Biochemist: The target is an RNA polymerase sigma factor from Halieaceae, possibly just one domain: MPKLPALLEELRDQHQRAHGWSLACCAWQQDLAEDVLQEAYLRVLDGRATFSGGSALTTWFYAVIRRVASEQRRGAARRAALNLRLVTEEPASTAAEDAAGALSVEARADSLRAALLQLSERQREVLHLVFYAEFTLEEAAQTLDITVGSARTHYHRGKRRLAELLQLEQDDD

The starting nanobody, numbered sequentially, is: QVQLQESGGGLVQAGGSLRLSCAASGSISSIDFLTWYRQAPGKQREWVATMLNSYYIVYASSVEGRFTLSRDNAKNTVYLQMNSLKPEDTAVYYCNLGTWLGDYWGQGTQVTVSS

Here is the predicted structure of the unmutated complex.
Amino acid sequence: MPKLPALLEELRDQHQRAHGWSLACCAWQQDLAEDVLQEAYLRVLDGRATFSGGSALTTWFYAVIRRVASEQRRGAARRAALNLRLVTEEPASTAAEDAAGALSVEARADSLRAALLQLSERQREVLHLVFYAEFTLEEAAQTLDITVGSARTHYHRGKRRLAELLQLEQDDD
Amino acid sequence: QVQLQESGGGLVQAGGSLRLSCAASGSISSIDFLTWYRQAPGKQREWVATMLNSYYIVYASSVEGRFTLSRDNAKNTVYLQMNSLKPEDTAVYYCNLGTWLGDYWGQGTQVTVSS
């Protein structure tokens, strides 16, 4: 059995999580995140990115996604000045069905996303990997190509900043 | 909320050809996984082919060179061209669309290859 089909099936099984990671890497810019994810898949499938087995498959693939996102964001940095309109419009709409419950959940999800966007890129990335992808700090550090100490620093600073932005433990004053 | 409808199955003599279609009720994204499976009576379902975007396609070794996947984005339809059919290809063929929102399955279409 060829190795590539088995790898493809494992990547397919992680498709939803990989899409979520691409969104986080792209600051929830949907079109960019889809472009990033497509390019990451193509690099794996055409051999430009090869898994050597020095890590978990997901850790490695998330690093590929992160690298592609970083490359494409350099091209998008000039559009960030023009993109102020798009960011303002982006939180506009994904209405929910059960008005009372769904709106409350969606409003908190939007508030969390807005707060995450105020963090540094590295803080946001480490928080996503640890909380949503359930990586250890070591796996997150490997994904981001930084030291574990640096990942731990970003994690703790990111958590503290997020708590401030959401007014969680800072309201005791 | 994507619905898939397979068609094009039937009875054919060994060496013949069939073209299966899988029509989707909504748009098929460039990052969606399009997969055909087949299941013969009394056997486990087996993977046949997977397509990601218009130009990356992988086939099971048992069908490589004989089967060809393609897609028509304007019709939201995927095709499986099956040539040089063998009795071993007799099965119910299932279309699967793997999206980031979930997996969707068709009802299956019967292919019977007589010797």

Structural biologist: Every structure and effect on binding here is a model's prediction, not a measurement.

Biochemist: Is binding to the target enhanced by the nanobody's Asp32→Tyr edit in CDR1?

Structural biologist: Yes, enhanced, by prediction, so it becomes the template. Aspartate has no steady contact, whereas tyrosine grazes the target's His15. Binder Ile31 gains target Tyr41, and binder Ser30 moves its hydrogen bond from target Gln38 to Glu34. Shedding a negative charge near that glutamate may help.

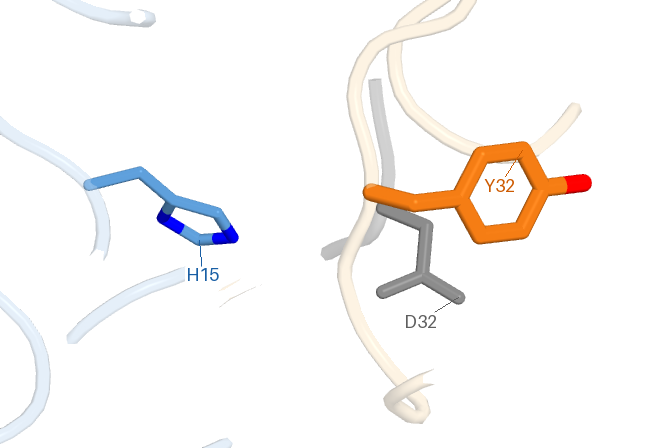
Asp32→Tyr beside His15, with the old side chain gray, the new one orange and target residues blue. Each close-up shows one of several predicted models, with close polar atoms joined by dashes; the text follows the consensus of the predictions, so the two can differ.

Biochemist: Is Ile31→Leu, next door, likely to make the binder stickier?

Structural biologist: No, predicted binding is likely unchanged, so isoleucine stays. Leucine loses target Glu34 but keeps the backbone hydrogen bond to His15 and still nestles against His15, Leu37, Gln38 and Tyr41. Either isomer seems to fit.

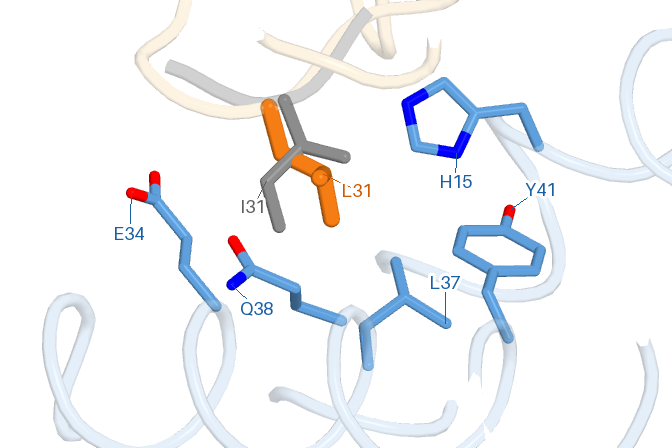
Ile31→Leu with target His15, Glu34, Leu37, Gln38 and Tyr41.

Biochemist: Is binding lower or higher after Gly102→Gln in CDR3?

Structural biologist: Lower, the model predicts, and the template stands. Both residues only brush target Gln16. Binder Thr99 gains a backbone hydrogen bond to Gln16, but CDR2 loses Tyr56's hydrogen bond to the target's Leu45 backbone and Val58's contact with target Leu4. Those distant losses may explain it.

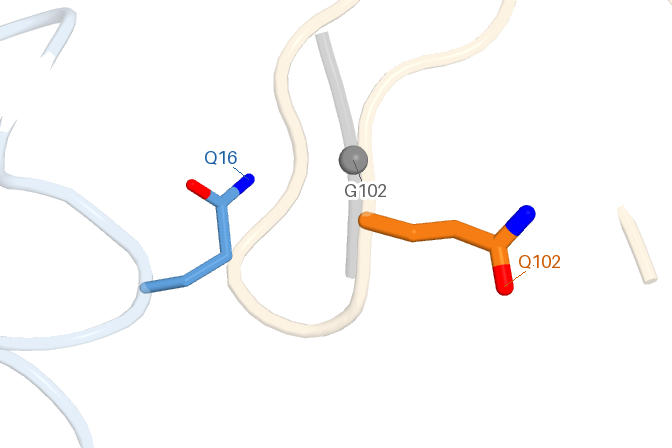
Gly102→Gln beside target Gln16.

Biochemist: Does Ser30→Asp in CDR1 push the affinity up or down?

Structural biologist: Far down, as modelled, so serine stays. Serine hydrogen-bonds to target Glu34, while the aspartate candidate cannot be placed reliably. Repulsion between neighboring carboxylates is a plausible cause.

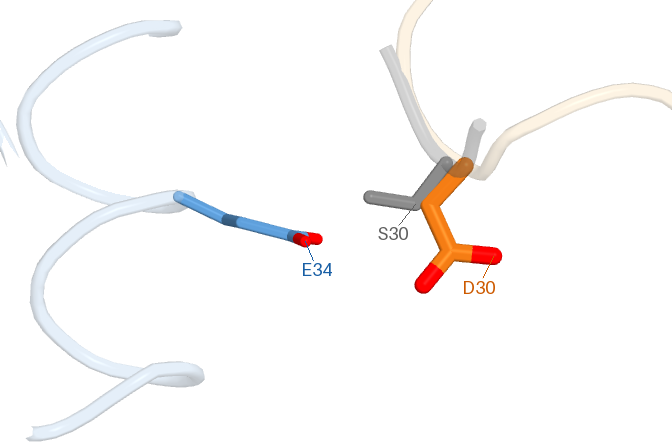
Ser30→Asp beside target Glu34.

Biochemist: What does Ser30→Tyr do to the strength of the complex?

Structural biologist: It weakens it greatly in the prediction, and is dropped. Again no dependable binding arrangement emerges. Tyrosine is neutral, so charge cannot explain this one; its ring may be too large to replace serine beside target Glu34.

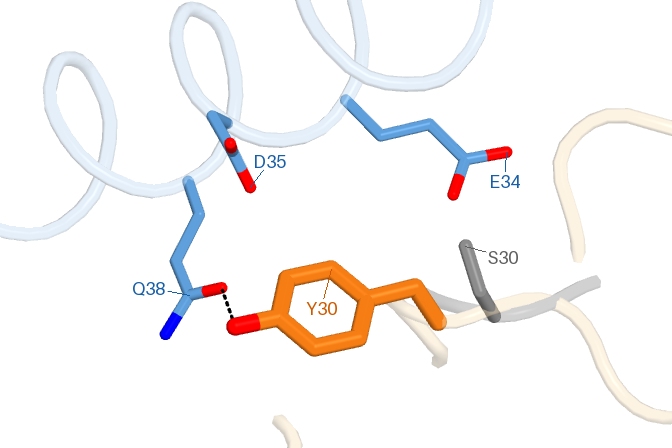
Ser30→Tyr with target Glu34, Asp35 and Gln38.

Biochemist: Is binding enhanced by Ile31→Tyr?

Structural biologist: No, it is predicted to be sharply diminished, so isoleucine remains. The candidate's position on the target is uncertain. The space among target His15, Glu34, Leu37, Gln38 and Tyr41 accepts leucine but apparently not a bulky, polar-tipped ring.

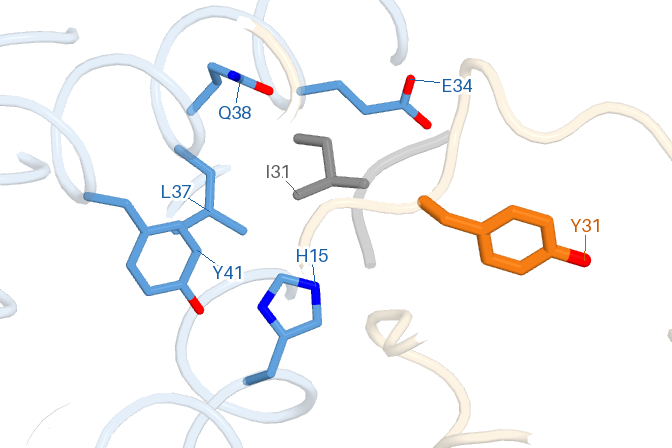
Ile31→Tyr with target His15, Glu34, Leu37, Gln38 and Tyr41.

Biochemist: Is Ser29→Asn + Ile31→Val + Thr99→Ile likely to make the binder stickier?

Structural biologist: No, it is expected to be far less sticky, and the template holds. In the template, Ser29 has no lasting contact and Thr99 skims target His15 and Gln16. Valine might underfill Ile31's niche, but with no trustworthy model of the complex and simultaneous edits, blame cannot be assigned.

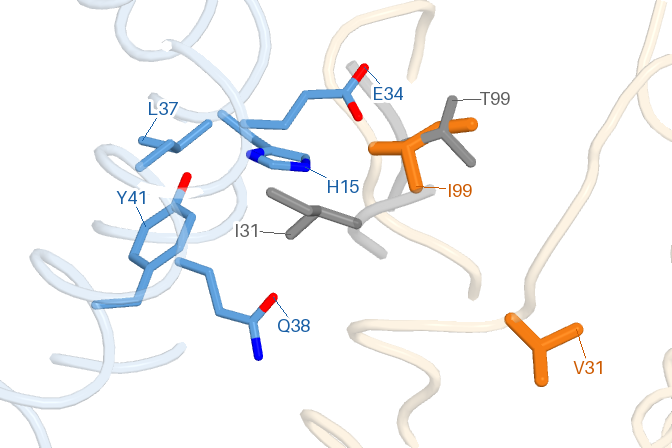
Ile31→Val and Thr99→Ile laid onto the template's pose, with target His15, Glu34, Leu37, Gln38 and Tyr41.

Biochemist: Is binding lower or higher after Val58→Tyr in CDR2?

Structural biologist: Predicted binding is lower, so valine stays. It rests against target Leu4, whereas tyrosine meets Leu8 instead. The compact side chain probably fits this hydrophobic patch better.

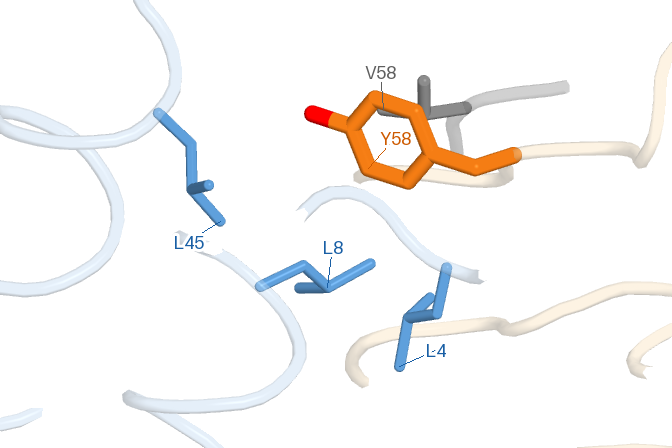
Val58→Tyr with target Leu4, Leu8 and Leu45.

Biochemist: I'd welcome your opinion on whether Gly98→Leu in CDR3 pushes affinity up or down.

Structural biologist: Up, by prediction, making this the template. Glycine hardly reaches target Arg12 and His15; leucine lies against Arg12, plausibly filling a gap. New backbone hydrogen bonds link binder Ile31 and Thr99 to target Glu34 and Gln16 respectively, and binder Tyr55 meets target Gln38. The gain comes despite lost hydrogen bonds from binder Ser30 to Glu34 and binder Tyr37 to Arg12.

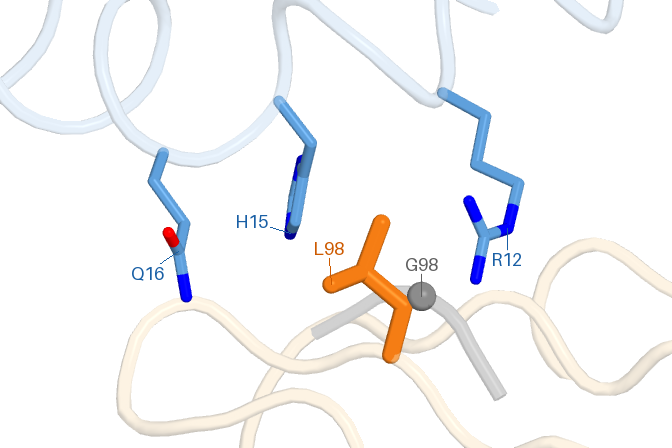
Gly98→Leu with target Arg12, His15 and Gln16.

Biochemist: What does Ile31→Phe + Tyr56→Ile + Leu101→Pro do to the complex?

Structural biologist: It greatly weakens the predicted binding, so none is kept. No credible arrangement emerges. Phenylalanine might crowd position 31, as tyrosine seems to. Isoleucine cannot reproduce Tyr56's side-chain hydrogen bonding at target Leu45, and proline could distort CDR3 where Leu101 grazes target Gln16. Any could contribute.

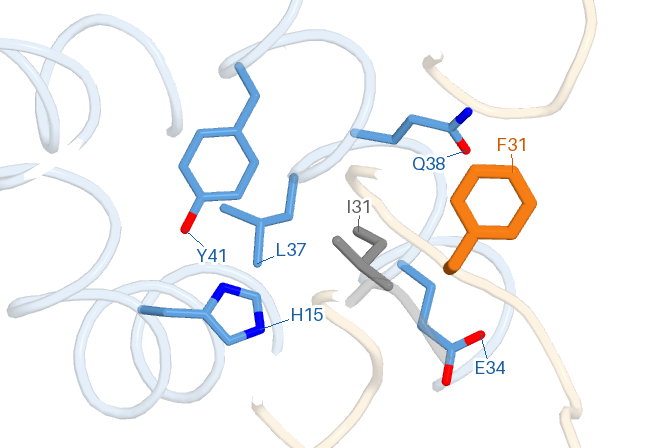
Ile31→Phe with target His15, Glu34, Leu37, Gln38 and Tyr41.

Biochemist: Is binding enhanced by Ser30→Asn + Tyr55→Gly + Trp100→Arg?

Structural biologist: Yes, greatly enhanced in the model, and this becomes the template. Ser30 only brushes target Glu34, whereas asparagine hydrogen-bonds to target Gln38. Glycine gives up Tyr55's contact with Gln38. Arginine trades tryptophan's contacts with target Gln16 and His19 for target Gln30 and a salt bridge with Glu34.

The whole binder also shifts. Its Tyr32 takes over target His15 and Leu37 from Ile31, whose backbone now bonds to Gln38 instead of Glu34. Removing bulky rings may permit this, but no single edit can be credited.

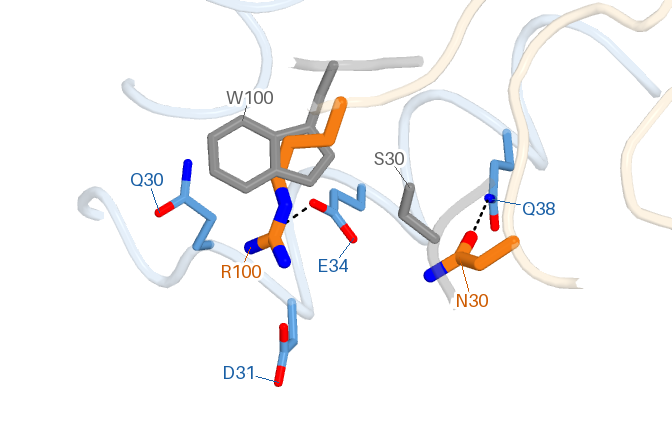
Trp100→Arg and Ser30→Asn, with the old binder laid onto the new pose, beside target Gln30, Asp31, Glu34 and Gln38.

Biochemist: Is Arg100→Thr likely to make the binder stickier?

Structural biologist: No, the prediction is essentially unchanged, and arginine stays. Threonine still touches target Glu34 but loses the salt bridge and target Gln30. The charge pair therefore seems dispensable, perhaps because water competes for it.

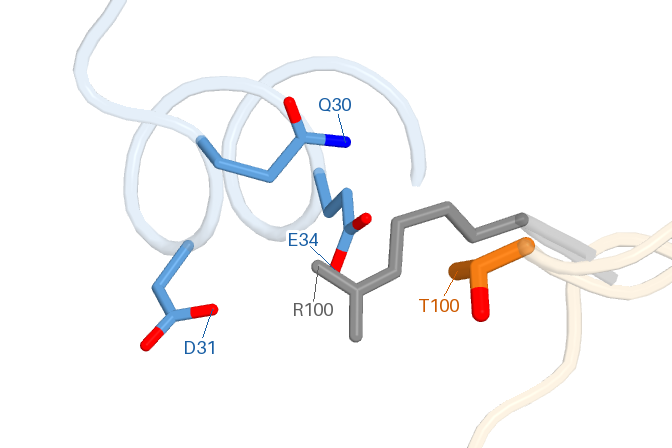
Arg100→Thr with target Gln30, Asp31 and Glu34.

Biochemist: Is binding lower or higher after Leu52→Ile + Asn53→Leu + Tyr56→Met in CDR2?

Structural biologist: Far lower, as computed, so the template stands. There, Leu52 and Tyr56 cover target Leu42 and Leu45, Tyr56 also reaches target Asp46, and Asn53 meets target Gln38. The candidate has no reliable placement. Reshaping this hydrophobic cover or losing the polar asparagine could be responsible.

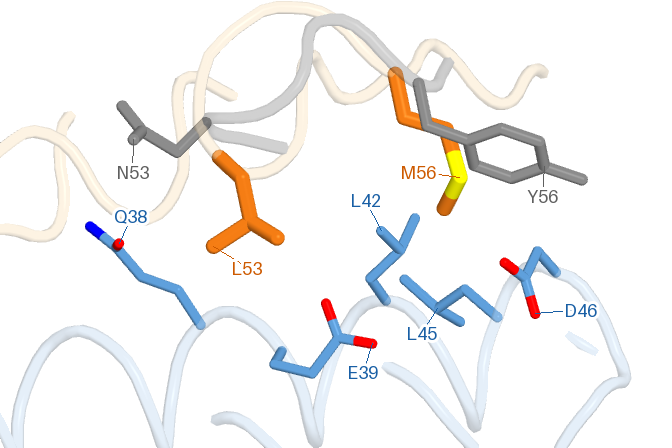
Tyr56→Met and Asn53→Leu laid onto the template's pose, with target Gln38, Glu39, Leu42, Leu45 and Asp46.

Biochemist: Does Phe33→Ser + Tyr56→Val + Asn96→Asp push affinity up or down?

Structural biologist: Far down, by prediction, and all are discarded. The model cannot settle on a complex. Serine removes the CDR1 ring lying against target Arg12 and Tyr41, and valine shrinks the cover over target Leu42 and Leu45. Aspartate replaces a CDR3 hydrogen-bond partner of Arg12 and might suit that positive charge, but its own effect is hidden.

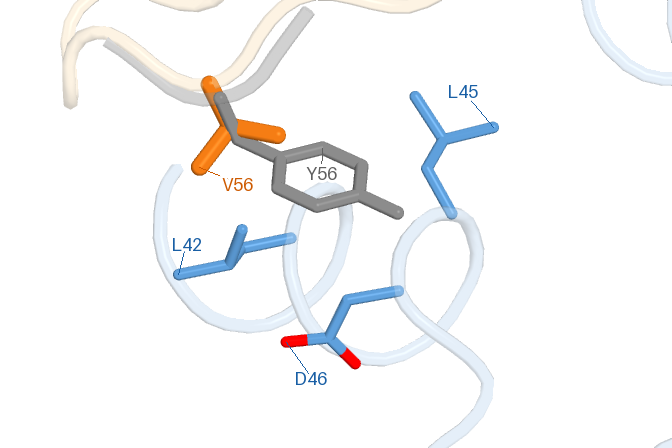
Tyr56→Val laid onto the template's pose, with target Leu42, Leu45 and Asp46.

Biochemist: What does the reversion Asn30→Ser do to the complex?

Structural biologist: Nothing notable to its predicted strength, so asparagine stays. Serine keeps the hydrogen bond to target Gln38 and adds one to Glu34. Binder Tyr32 gains contact with Glu34, and binder Asn53 bonds to Gln38. Asparagine thus seems unnecessary for the earlier large gain.

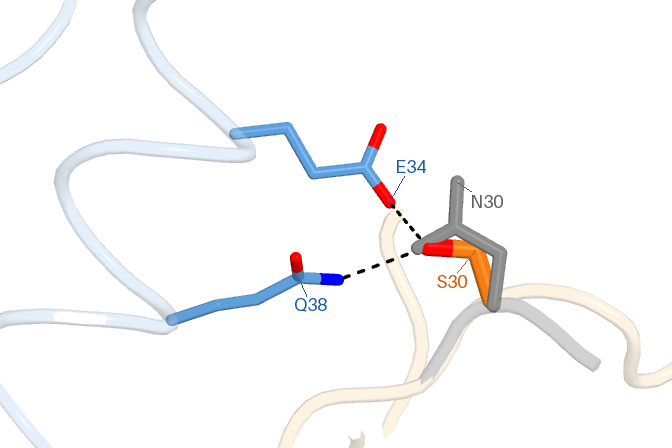
Asn30→Ser with target Glu34 and Gln38.

Biochemist: Is binding enhanced by Ile31→Leu on this template?

Structural biologist: No, essentially unaltered in the prediction, so isoleucine is retained. Both hydrogen-bond to target Gln38 through the backbone, which presumably makes the swap easy. Binder Tyr32 picks up target Glu34 without evident benefit.

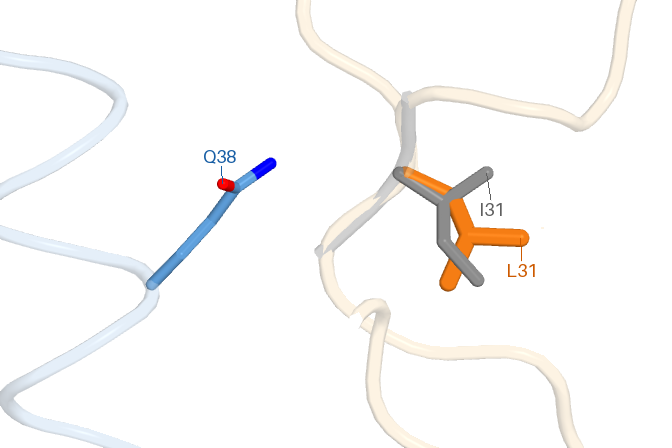
Ile31→Leu beside target Gln38.

Biochemist: Which design comes out best overall?

Structural biologist: The template carrying Ser30→Asn + Asp32→Tyr + Tyr55→Gly + Gly98→Leu + Trp100→Arg. It is predicted to bind far better than the start, with a confidently modelled interface: QVQLQESGGGLVQAGGSLRLSCAASGSISNIYFLTWYRQAPGKQREWVATMLNSGYIVYASSVEGRFTLSRDNAKNTVYLQMNSLKPEDTAVYYCNLLTRLGDYWGQGTQVTVSS

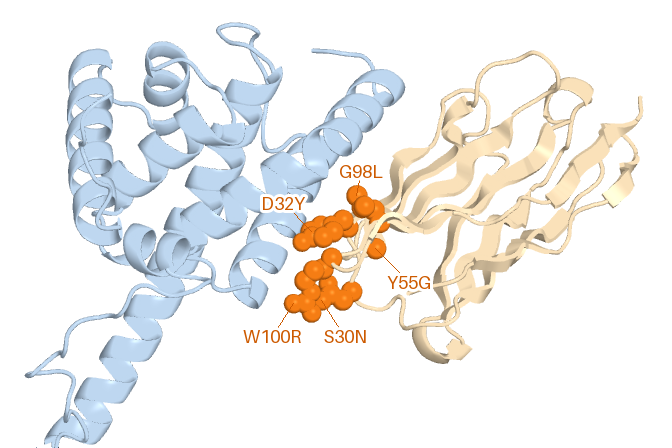
The final complex, target pale blue and binder pale orange, with side chains that differ from the start as orange spheres.

Biochemist: What does this target want from a binder?

Structural biologist: The predictions favor aromatic and aliphatic cover for its helices, with polar partners for Arg12 and Gln38. Binder Tyr32 lies against target His15, Leu37, Gln38 and Tyr41, binder Phe33 against Arg12 and Tyr41, and binder Leu98 against His15. Binder Leu52 and Tyr56 cover target Leu42 and Leu45, while framework Trp47 and compact Val58 meet the patch around target Leu4. Target Arg12 takes hydrogen bonds from binder Tyr37 and Asn96 and a salt bridge from Asp103. Several of these positions are never varied alone, so their importance is inferred from contacts.

Near target Gln38, the predictions favor a small, neutral hydrogen-bonding residue at binder position 30 and isoleucine or leucine at 31. Position 100 accepts arginine or threonine, and glycine at 55 belongs to the best combination. On the templates where they are tried, the predictions disfavor aspartate at 30, tyrosine at 30, 31 or 58, and glutamine at 102. Every candidate replacing Tyr56 also fares far worse, though always alongside other edits.